This site on a Roadblock/LAMTOR2 domain-containing protein from Chloroflexota presents a mixed chemical surface. A helical patch of aromatic, aliphatic and polar side chains lies beside strands where hydrophobic residues are interspersed with charged ones. A binder has to cover the nonpolar parts without stripping water from polar groups it cannot satisfy.

Target sequence: MDSKQVLTRTKAGRRFMGFMRALNRGSEQDVRGLVENDITDDALNAHSAEVWEAQLQYIRAMSGGLRVVNVIAEDEYRVVVLMQAHDNERLHVIDMAVEEDFPHRVAQFIQRLA

Starting nanobody (VHH): EVQLQASGGGLVQAGGSLRLSCAASGSIFRVLDMAWYRQSPGKERELVAKSDVVTTSYADSVKGRFTISNDAAKNTVDLQMNSLKPEDTAVYYCNARVPKSPIYAGDYEDVWGQGTQVTVSS

Folding the sequences together gives this model.
Amino acid sequence: MDSKQVLTRTKAGRRFMGFMRALNRGSEQDVRGLVENDITDDALNAHSAEVWEAQLQYIRAMSGGLRVVNVIAEDEYRVVVLMQAHDNERLHVIDMAVEEDFPHRVAQFIQRLA
Amino acid sequence: EVQLQASGGGLVQAGGSLRLSCAASGSIFRVLDMAWYRQSPGKERELVAKSDVVTTSYADSVKGRFTISNDAAKNTVDLQMNSLKPEDTAVYYCNARVPKSPIYAGDYEDVWGQGTQVTVSS
Repeated sequence: MDSKQVLTRTKAGRRFMGFMRALNRGSEQDVRGLVENDITDDALNAHSAEVWEAQLQYIRAMSGGLRVVNVIAEDEYRVVVLMQAHDNERLHVIDMAVEEDFPHRVAQFIQRLA
Repeated sequence: EVQLQASGGGLVQAGGSLRLSCAASGSIFRVLDMAWYRQSPGKERELVAKSDVVTTSYADSVKGRFTISNDAAKNTVDLQMNSLKPEDTAVYYCNARVPKSPIYAGDYEDVWGQGTQVTVSS
């Protein structure tokens, strides 16, 4: 089963695919929309919406967009995904978790170089 | 408050096997990396095995005998210890790198379990 098929199986996987599609488009409106609609209140209490927007814009800008290479770990509410940057082919790891309650908004989105 | 619960220690004869398990609870955020350390009497605590999301590493003294496995989605790490020797006798501690931020990998703290005794008799 390829990595994209794996990511359709769980709440976290499906949210990840949608989240990354918007981030890869990368406009200011796309990123603002993610932060306004798809981040939990607790995560926004840890860092403001402006901080979230700046980090997401930074990830988009430094990578040129990220494509899935491999799913490292998958659970109903968490995915850890190996990604490759479009602009420089560097590898990144995205660790994303979602809340268990509907609508399963993003509670954690941590990027690091692999 | 994040807590690490380690289990699986005990007494075993040389050449035997044990499996240690460690689970993290109480974290708002999912744990980044997990590791096993050990401390023998009269020695400093040393890294035994570490599992980050991409790689594993082992102390030279345990390579080929010990295997770390990580379930990042469940915040658990196991250490399979085979071909045990008396010099493996130690208190084994699990360790986790726990995020303090939902977005920055560099904002974390190290959390330690209480340890579990492993004793290997000749």

Numbering runs sequentially along each chain, without an antibody scheme. All structures and binding outcomes here are computed predictions, not measurements. Each trial mutates the baseline, meaning the best binder so far.

## Trial 1: R30M, S101F, P102Y

In CDR1, R30 lies against target R78 and makes a backbone hydrogen bond to Q108. In CDR3, S101 hydrogen-bonds to target H47, while P102 nestles among target A43, A46, H47 and W52 and bonds backbone to backbone with F109. The variant ranks far worse. It cannot be placed reliably, perhaps because two aromatic rings crowd the loop, though no mutation is isolated.

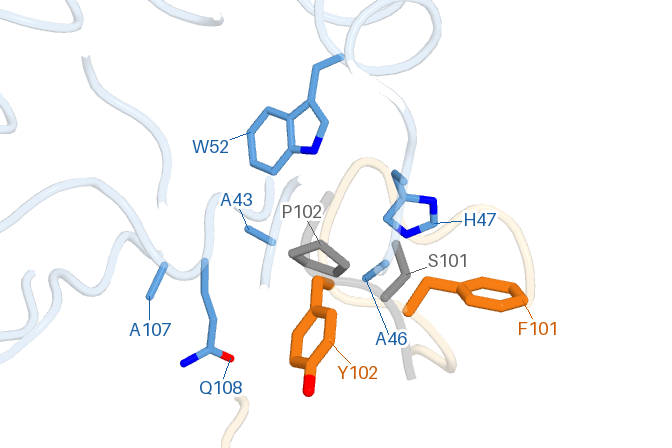
P102Y and S101F near target A43, A46, H47 and W52, with old side chains gray, new ones orange and target residues blue. Here and below, any dashes link polar atoms that lie close in one sampled model; the discussion ignores those that don't recur across predictions.

## Trial 2: I103L

I103 in CDR3 touches target H47, W52 and Q55. With leucine, predicted affinity is higher, and I103L joins the baseline. L103 keeps those contacts and adds target V51, suggesting that branching farther from the backbone fits the helical patch better.

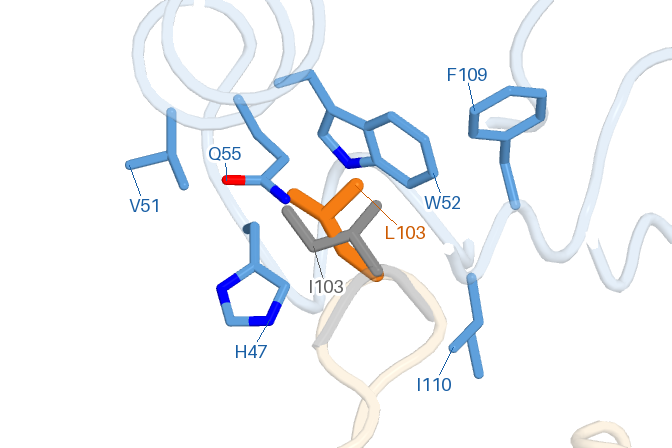
I103L beside target H47, V51, W52 and Q55.

## Trial 3: D33Q

D33 in CDR1 forms a salt bridge with target R112. The ranking is essentially unchanged, so the baseline stays. Q33 finds no lasting partner, which implies that the bridge contributes little, as is common for ion pairs competing with water.

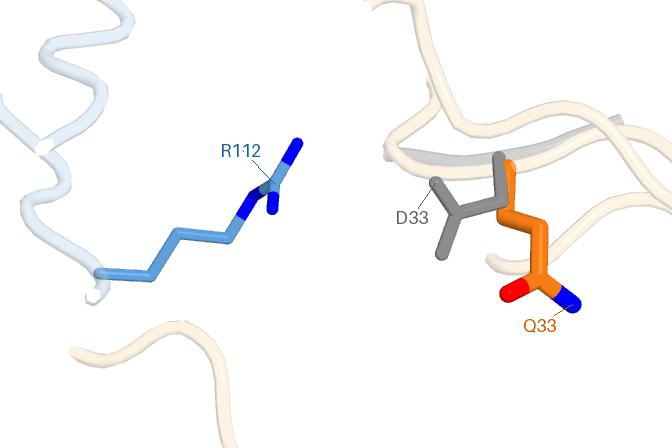
D33Q and target R112.

## Trial 4: R30S, Y104D

R30 contacts target R78 and Q108, while Y104 in CDR3 rests on target H47, V51 and Q55. The predicted effect is strongly negative, with no dependable complex. Replacing a ring with a short carboxylate plausibly uncovers the helical patch, but this trial alone cannot separate the mutations.

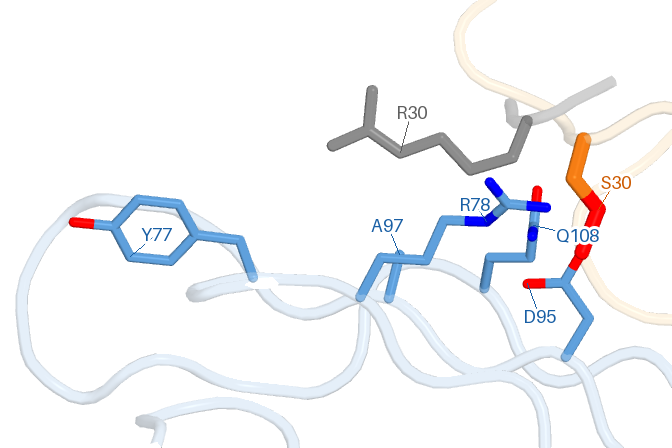
R30S near target R78, D95 and Q108.

## Trial 5: V53E, R97E, L103Q

V53 in CDR2 meets target I72, V80 and V93. In CDR3, R97 has no consistent contact and L103 covers the helical patch. By the model, this variant is far less likely to bind. Its placement is uncertain; putting polar groups into two largely nonpolar contacts is a likely cost, and the charge reversal may add to it.

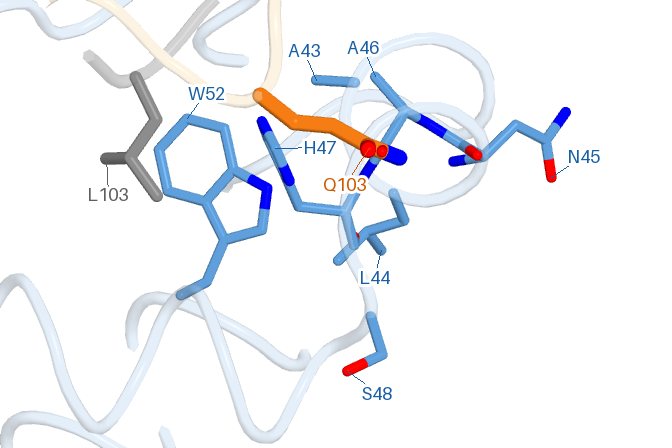
L103Q near target H47 and W52, with the variant overlaid on the baseline's pose.

## Trial 6: D33P

Proline replaces the CDR1 aspartate paired with target R112. The design ranks far worse. P33 makes no persistent contact, and binder D52 takes over the salt bridge. Since glutamine lost the same bridge harmlessly, the likelier problem is proline's constrained backbone and missing amide hydrogen.

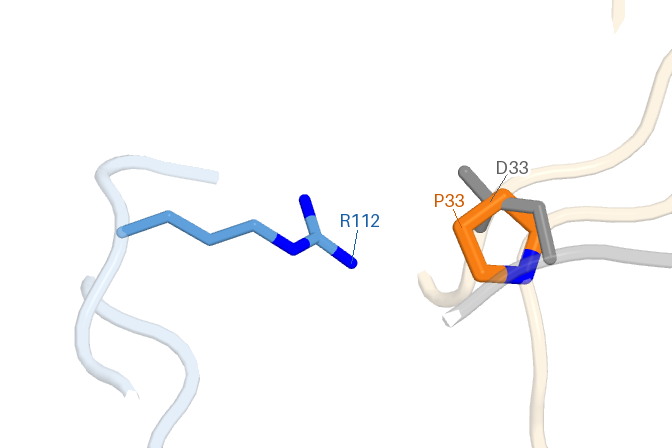
D33P and target R112.

## Trial 7: P102F, L103T

These CDR3 neighbours both touch target H47 and W52, and P102 also bonds to the backbone of target F109. Predicted affinity is much lower. No convincing arrangement emerges: phenylalanine may be too bulky for the proline's niche, threonine may offer too little nonpolar surface, or both.

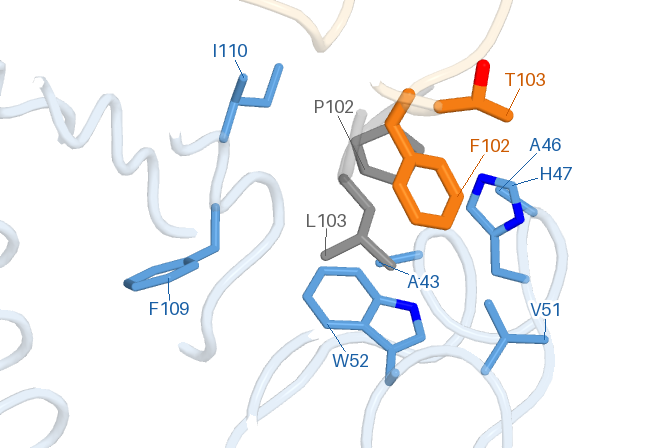
P102F and L103T near target A46, H47, V51 and W52, with the variant overlaid on the baseline's pose.

## Trial 8: D33E, S101H, P102A

D33 pairs with target R112, S101 bonds to target H47, and P102 sits against the helical patch. The combination has a large negative predicted effect and leaves the binding geometry unresolved. Glutamate preserves the charge, so suspicion falls on crowding by histidine or loss of the rigid proline ring, without proof for either.

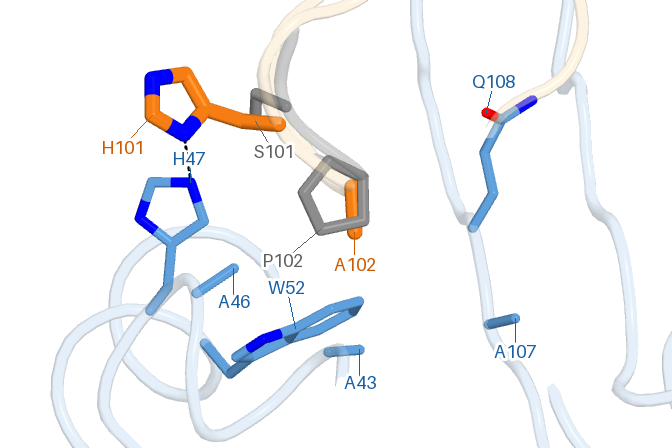
P102A and S101H near target A43, A46, H47 and W52.

## Trial 9: S101N, L103I, Y104R

All three original CDR3 residues contact target H47, and L103 and Y104 also reach target V51 and Q55. This variant ranks far below the baseline. There is no trustworthy complex to inspect. L103I undoes an earlier gain, and altering the hydrogen-bonding serine and aromatic tyrosine may compound the loss.

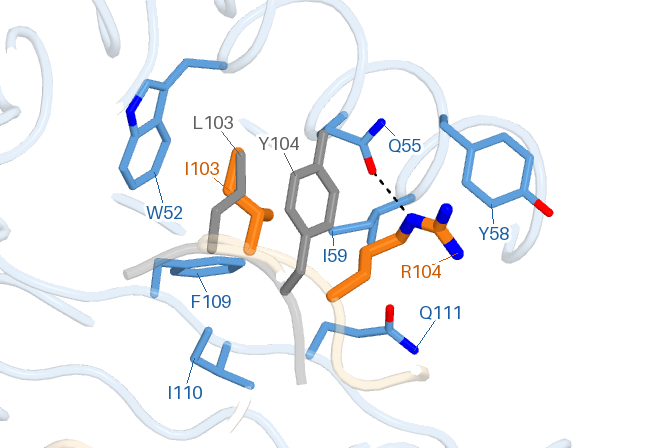
L103I and Y104R with target W52, Q55, Y58 and I59.

## Trial 10: Y104W

Y104 lays its ring against target H47, V51 and Q55. Tryptophan makes binding less likely, by the model. W104 still touches H47 and Q55 and gains a hydrogen bond to H47, but neither it nor binder L103 now reaches V51. The larger ring seems to disturb the fit of both residues.

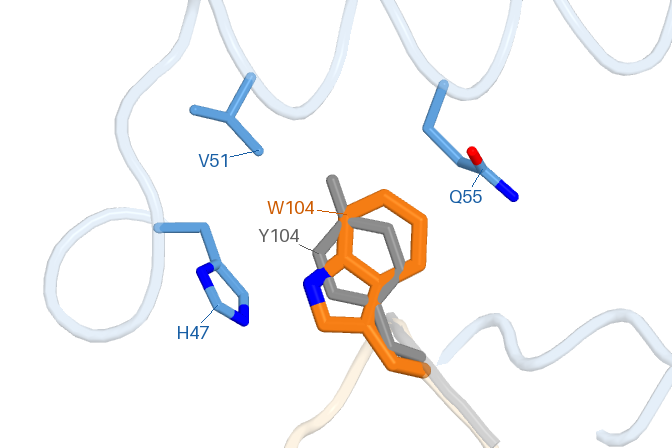
Y104W beside target H47, V51 and Q55.

## Trial 11: R30I, L103P, Y104V

R30 sits by target R78 and Q108, while L103 and Y104 share the helical patch. The predicted effect is negative. The nanobody docks differently, with I30 on target Y58, I59 and Q111, P103 on target Y58, and V104 without a regular partner. Shrinking the CDR3 side chains may remove what held the original orientation.

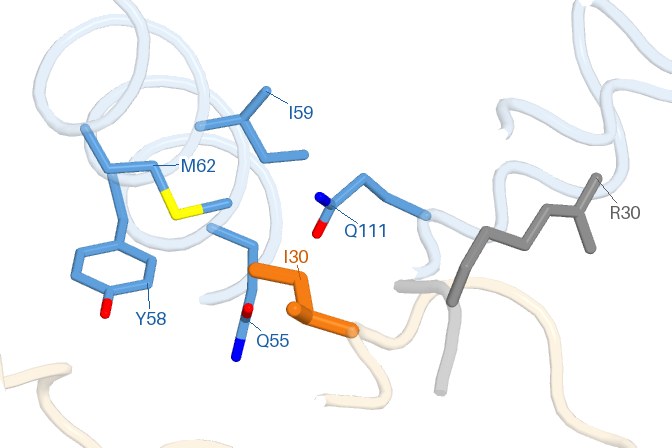
R30I near target Y58, I59 and Q111, with the old binder overlaid on the new pose.

## Trial 12: A105D

A105 in CDR3 only grazes target I110, Q111 and R112. Aspartate gives much lower predicted affinity, and the model settles on no clear complex. A nearby arginine does not guarantee a salt bridge; there may be too little room or water here for a carboxylate.

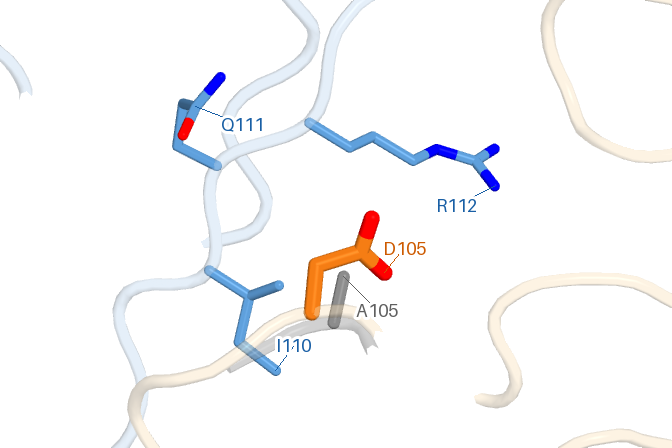
A105D beside target I110, Q111 and R112.

## Trial 13: R30S, D33N, D52N

R30 holds its positive charge close to target R78, D33 pairs with target R112, and D52 in CDR2 brushes that same arginine. The variant ranks better, and all three mutations enter the baseline. S30 hydrogen-bonds to target D95 and Q108, while neither asparagine keeps a stable contact. Trading charge repulsion for hydrogen bonds is a plausible explanation, although the credit cannot be divided. The result also points to Y104D as the likelier liability in trial 4.

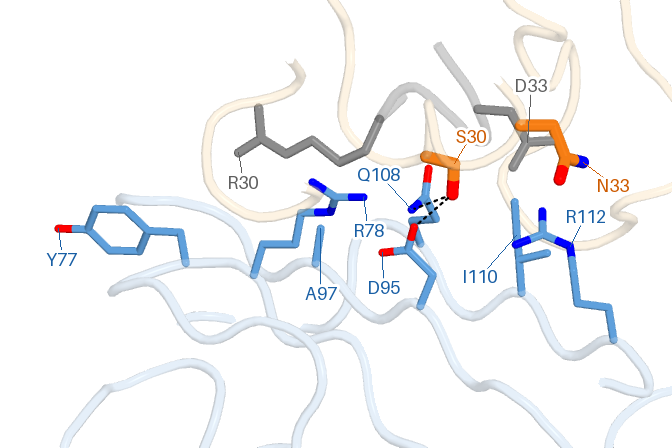
R30S and D33N with target R78, D95, Q108 and R112.

## Trial 14: Y104Q

Glutamine replaces the tyrosine covering target H47, V51 and Q55. By the model, binding becomes far less likely, with no well-defined docking. Glutamine can still form hydrogen bonds, so this single mutation suggests that the ring's broad surface is what matters.

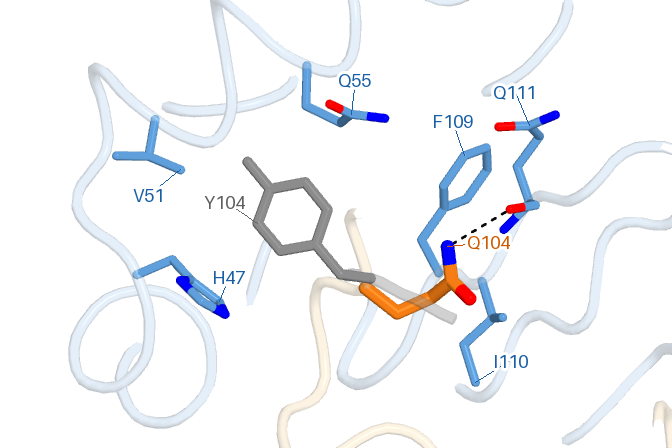
Y104Q near target H47, V51 and Q55.

## Trial 15: P99I, L103I, A105G

Within CDR3, P99 leans on target I110, L103 on the helical patch, and A105 on target R112. Predicted affinity falls sharply. The new contacts cannot be read reliably. Besides giving up the favored leucine, removing a proline and adding a glycine may loosen the loop.

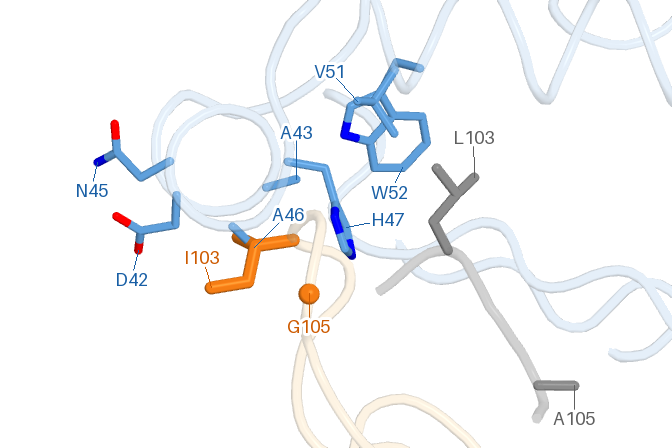
L103I and A105G near target A46, H47, V51 and W52, with the variant overlaid on the baseline's pose.

## Trial 16: F29I, Y104F, A105Y

F29 in CDR1 makes only glancing contact with target R78 and Q108; Y104 covers the helical patch and A105 meets target R112. Together the mutations rank worse. I29 touches target Q108 and I110, with a backbone hydrogen bond to Q108. Y105 takes over target H47, V51 and Q55, F104 moves to target I110, and P102 loses target H47. This CDR3 rearrangement may outweigh any benefit in CDR1.

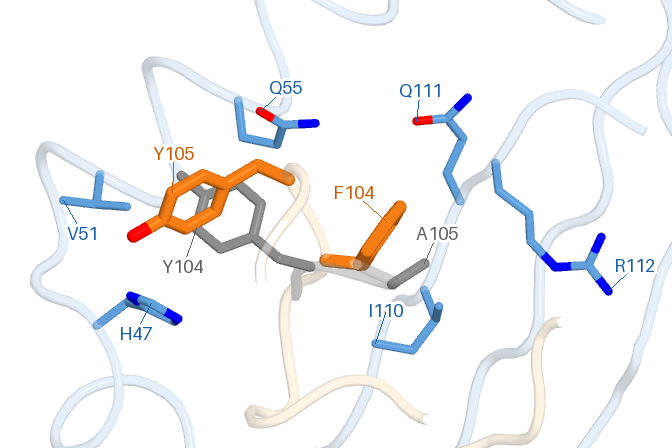
Y104F and A105Y with target H47, V51, Q55, I110 and R112.

## Trial 17: V54W, P102H

V54 in CDR2 touches target A114, and P102 occupies its niche by target A46, H47 and W52. The predicted effect is severely negative. No credible binding mode appears. Both replacements are larger, so either could obstruct a close approach.

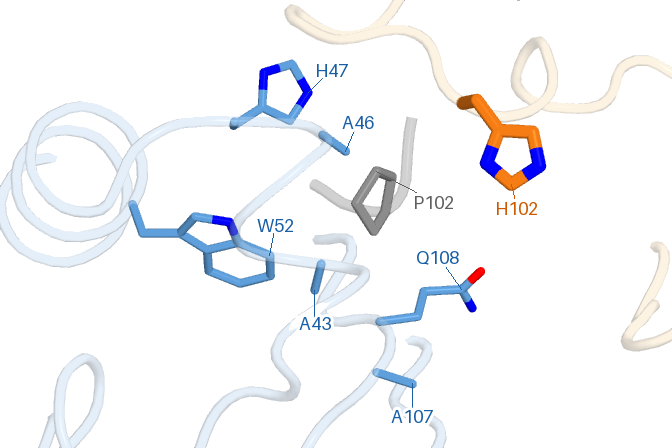
P102H near target A43, A46, H47 and W52, with the variant overlaid on the baseline's pose.

## Trial 18: F29I, P99A

F29 skims target R78 and Q108, and P99 rests on target I110. Predicted affinity is much higher, and both mutations are carried forward. I29 gains a backbone hydrogen bond to target Q108, A99 only brushes target I110, and P102 loses target A43. These contacts hardly explain so large a gain. The smaller residues may let both loops settle more comfortably, but neither is tested alone.

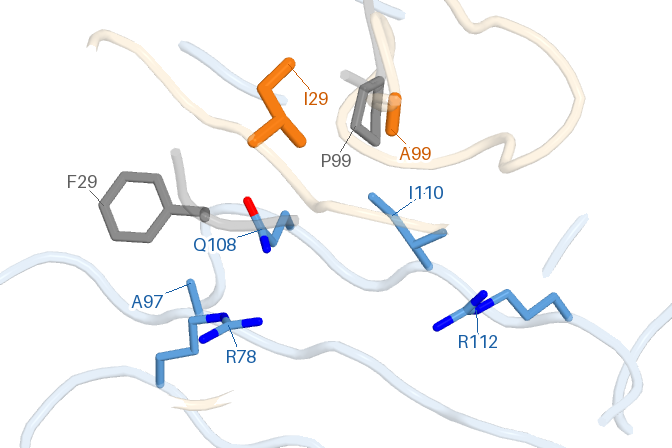
F29I and P99A near target R78, Q108 and I110.

## Trial 19: V31I, Y104K, A105S

V31 in CDR1 lightly touches target R112, A105 lies against it, and Y104 covers the helical patch. The variant ranks far worse. The nanobody shifts: I31 makes a backbone hydrogen bond to target R78, K104 grazes target N70, and S105 bonds to the backbone of target V71. V54 loses target A114, and P102 loses target W52. Removal of the aromatic anchor is a likely contributor.

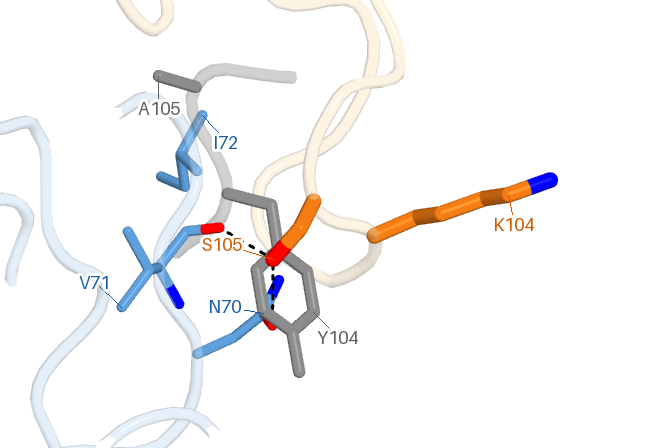
Y104K and A105S near target N70, V71 and I72, with the old binder overlaid on the new pose.

## The resulting design

The best design comes from trial 18. It carries F29I, R30S, D33N, D52N, P99A and I103L, ranks far better than the start, and has a confidently predicted interface.

Final sequence: EVQLQASGGGLVQAGGSLRLSCAASGSIISVLNMAWYRQSPGKERELVAKSNVVTTSYADSVKGRFTISNDAAKNTVDLQMNSLKPEDTAVYYCNARVAKSPLYAGDYEDVWGQGTQVTVSS

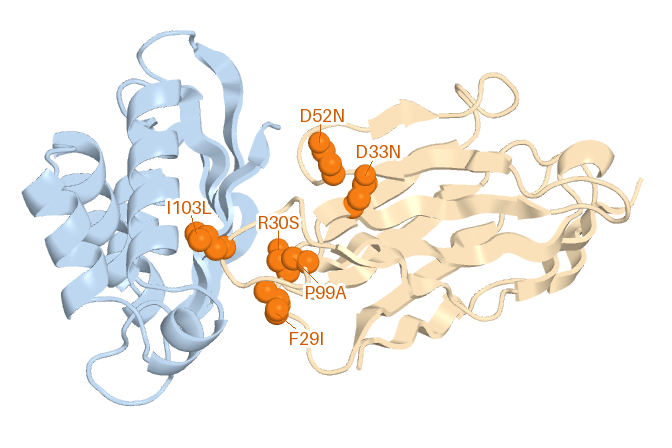
The final complex, with the target pale blue, the binder pale orange and side chains that differ from the start as orange spheres.

## What this target wants

The predictions favor a CDR3 closely fitted to target H47, V51, W52 and Q55. On the binder, leucine is preferred to isoleucine at 103, and tyrosine to tryptophan or glutamine at 104. Every variant lacking Y104 ranks lower. S101 supplies a hydrogen bond to target H47, and P102 a compact ring and a backbone bond to target F109. Both look worth keeping, although they are only ever changed alongside other residues. Small, uncharged alanine suits position 105.

Along the target's strands, the predictions favor a small polar residue at binder position 30, facing target D95, and the pairing of I29, bonded to target Q108, with A99. Binder V53 and V54 provide nonpolar contact with target I72, L82 and A114, while binder L32 and framework A72 make backbone hydrogen bonds to target R112 and R78, respectively. A neutral amide is acceptable at 33, where the salt bridge appears dispensable.

The clearest things to avoid, by the model, are proline at 33, aspartate at 105 and replacement of the tyrosine at 104. Combined mutations also argue, less directly, against bulky residues at 101 and 102 and polar ones at 53 and 103.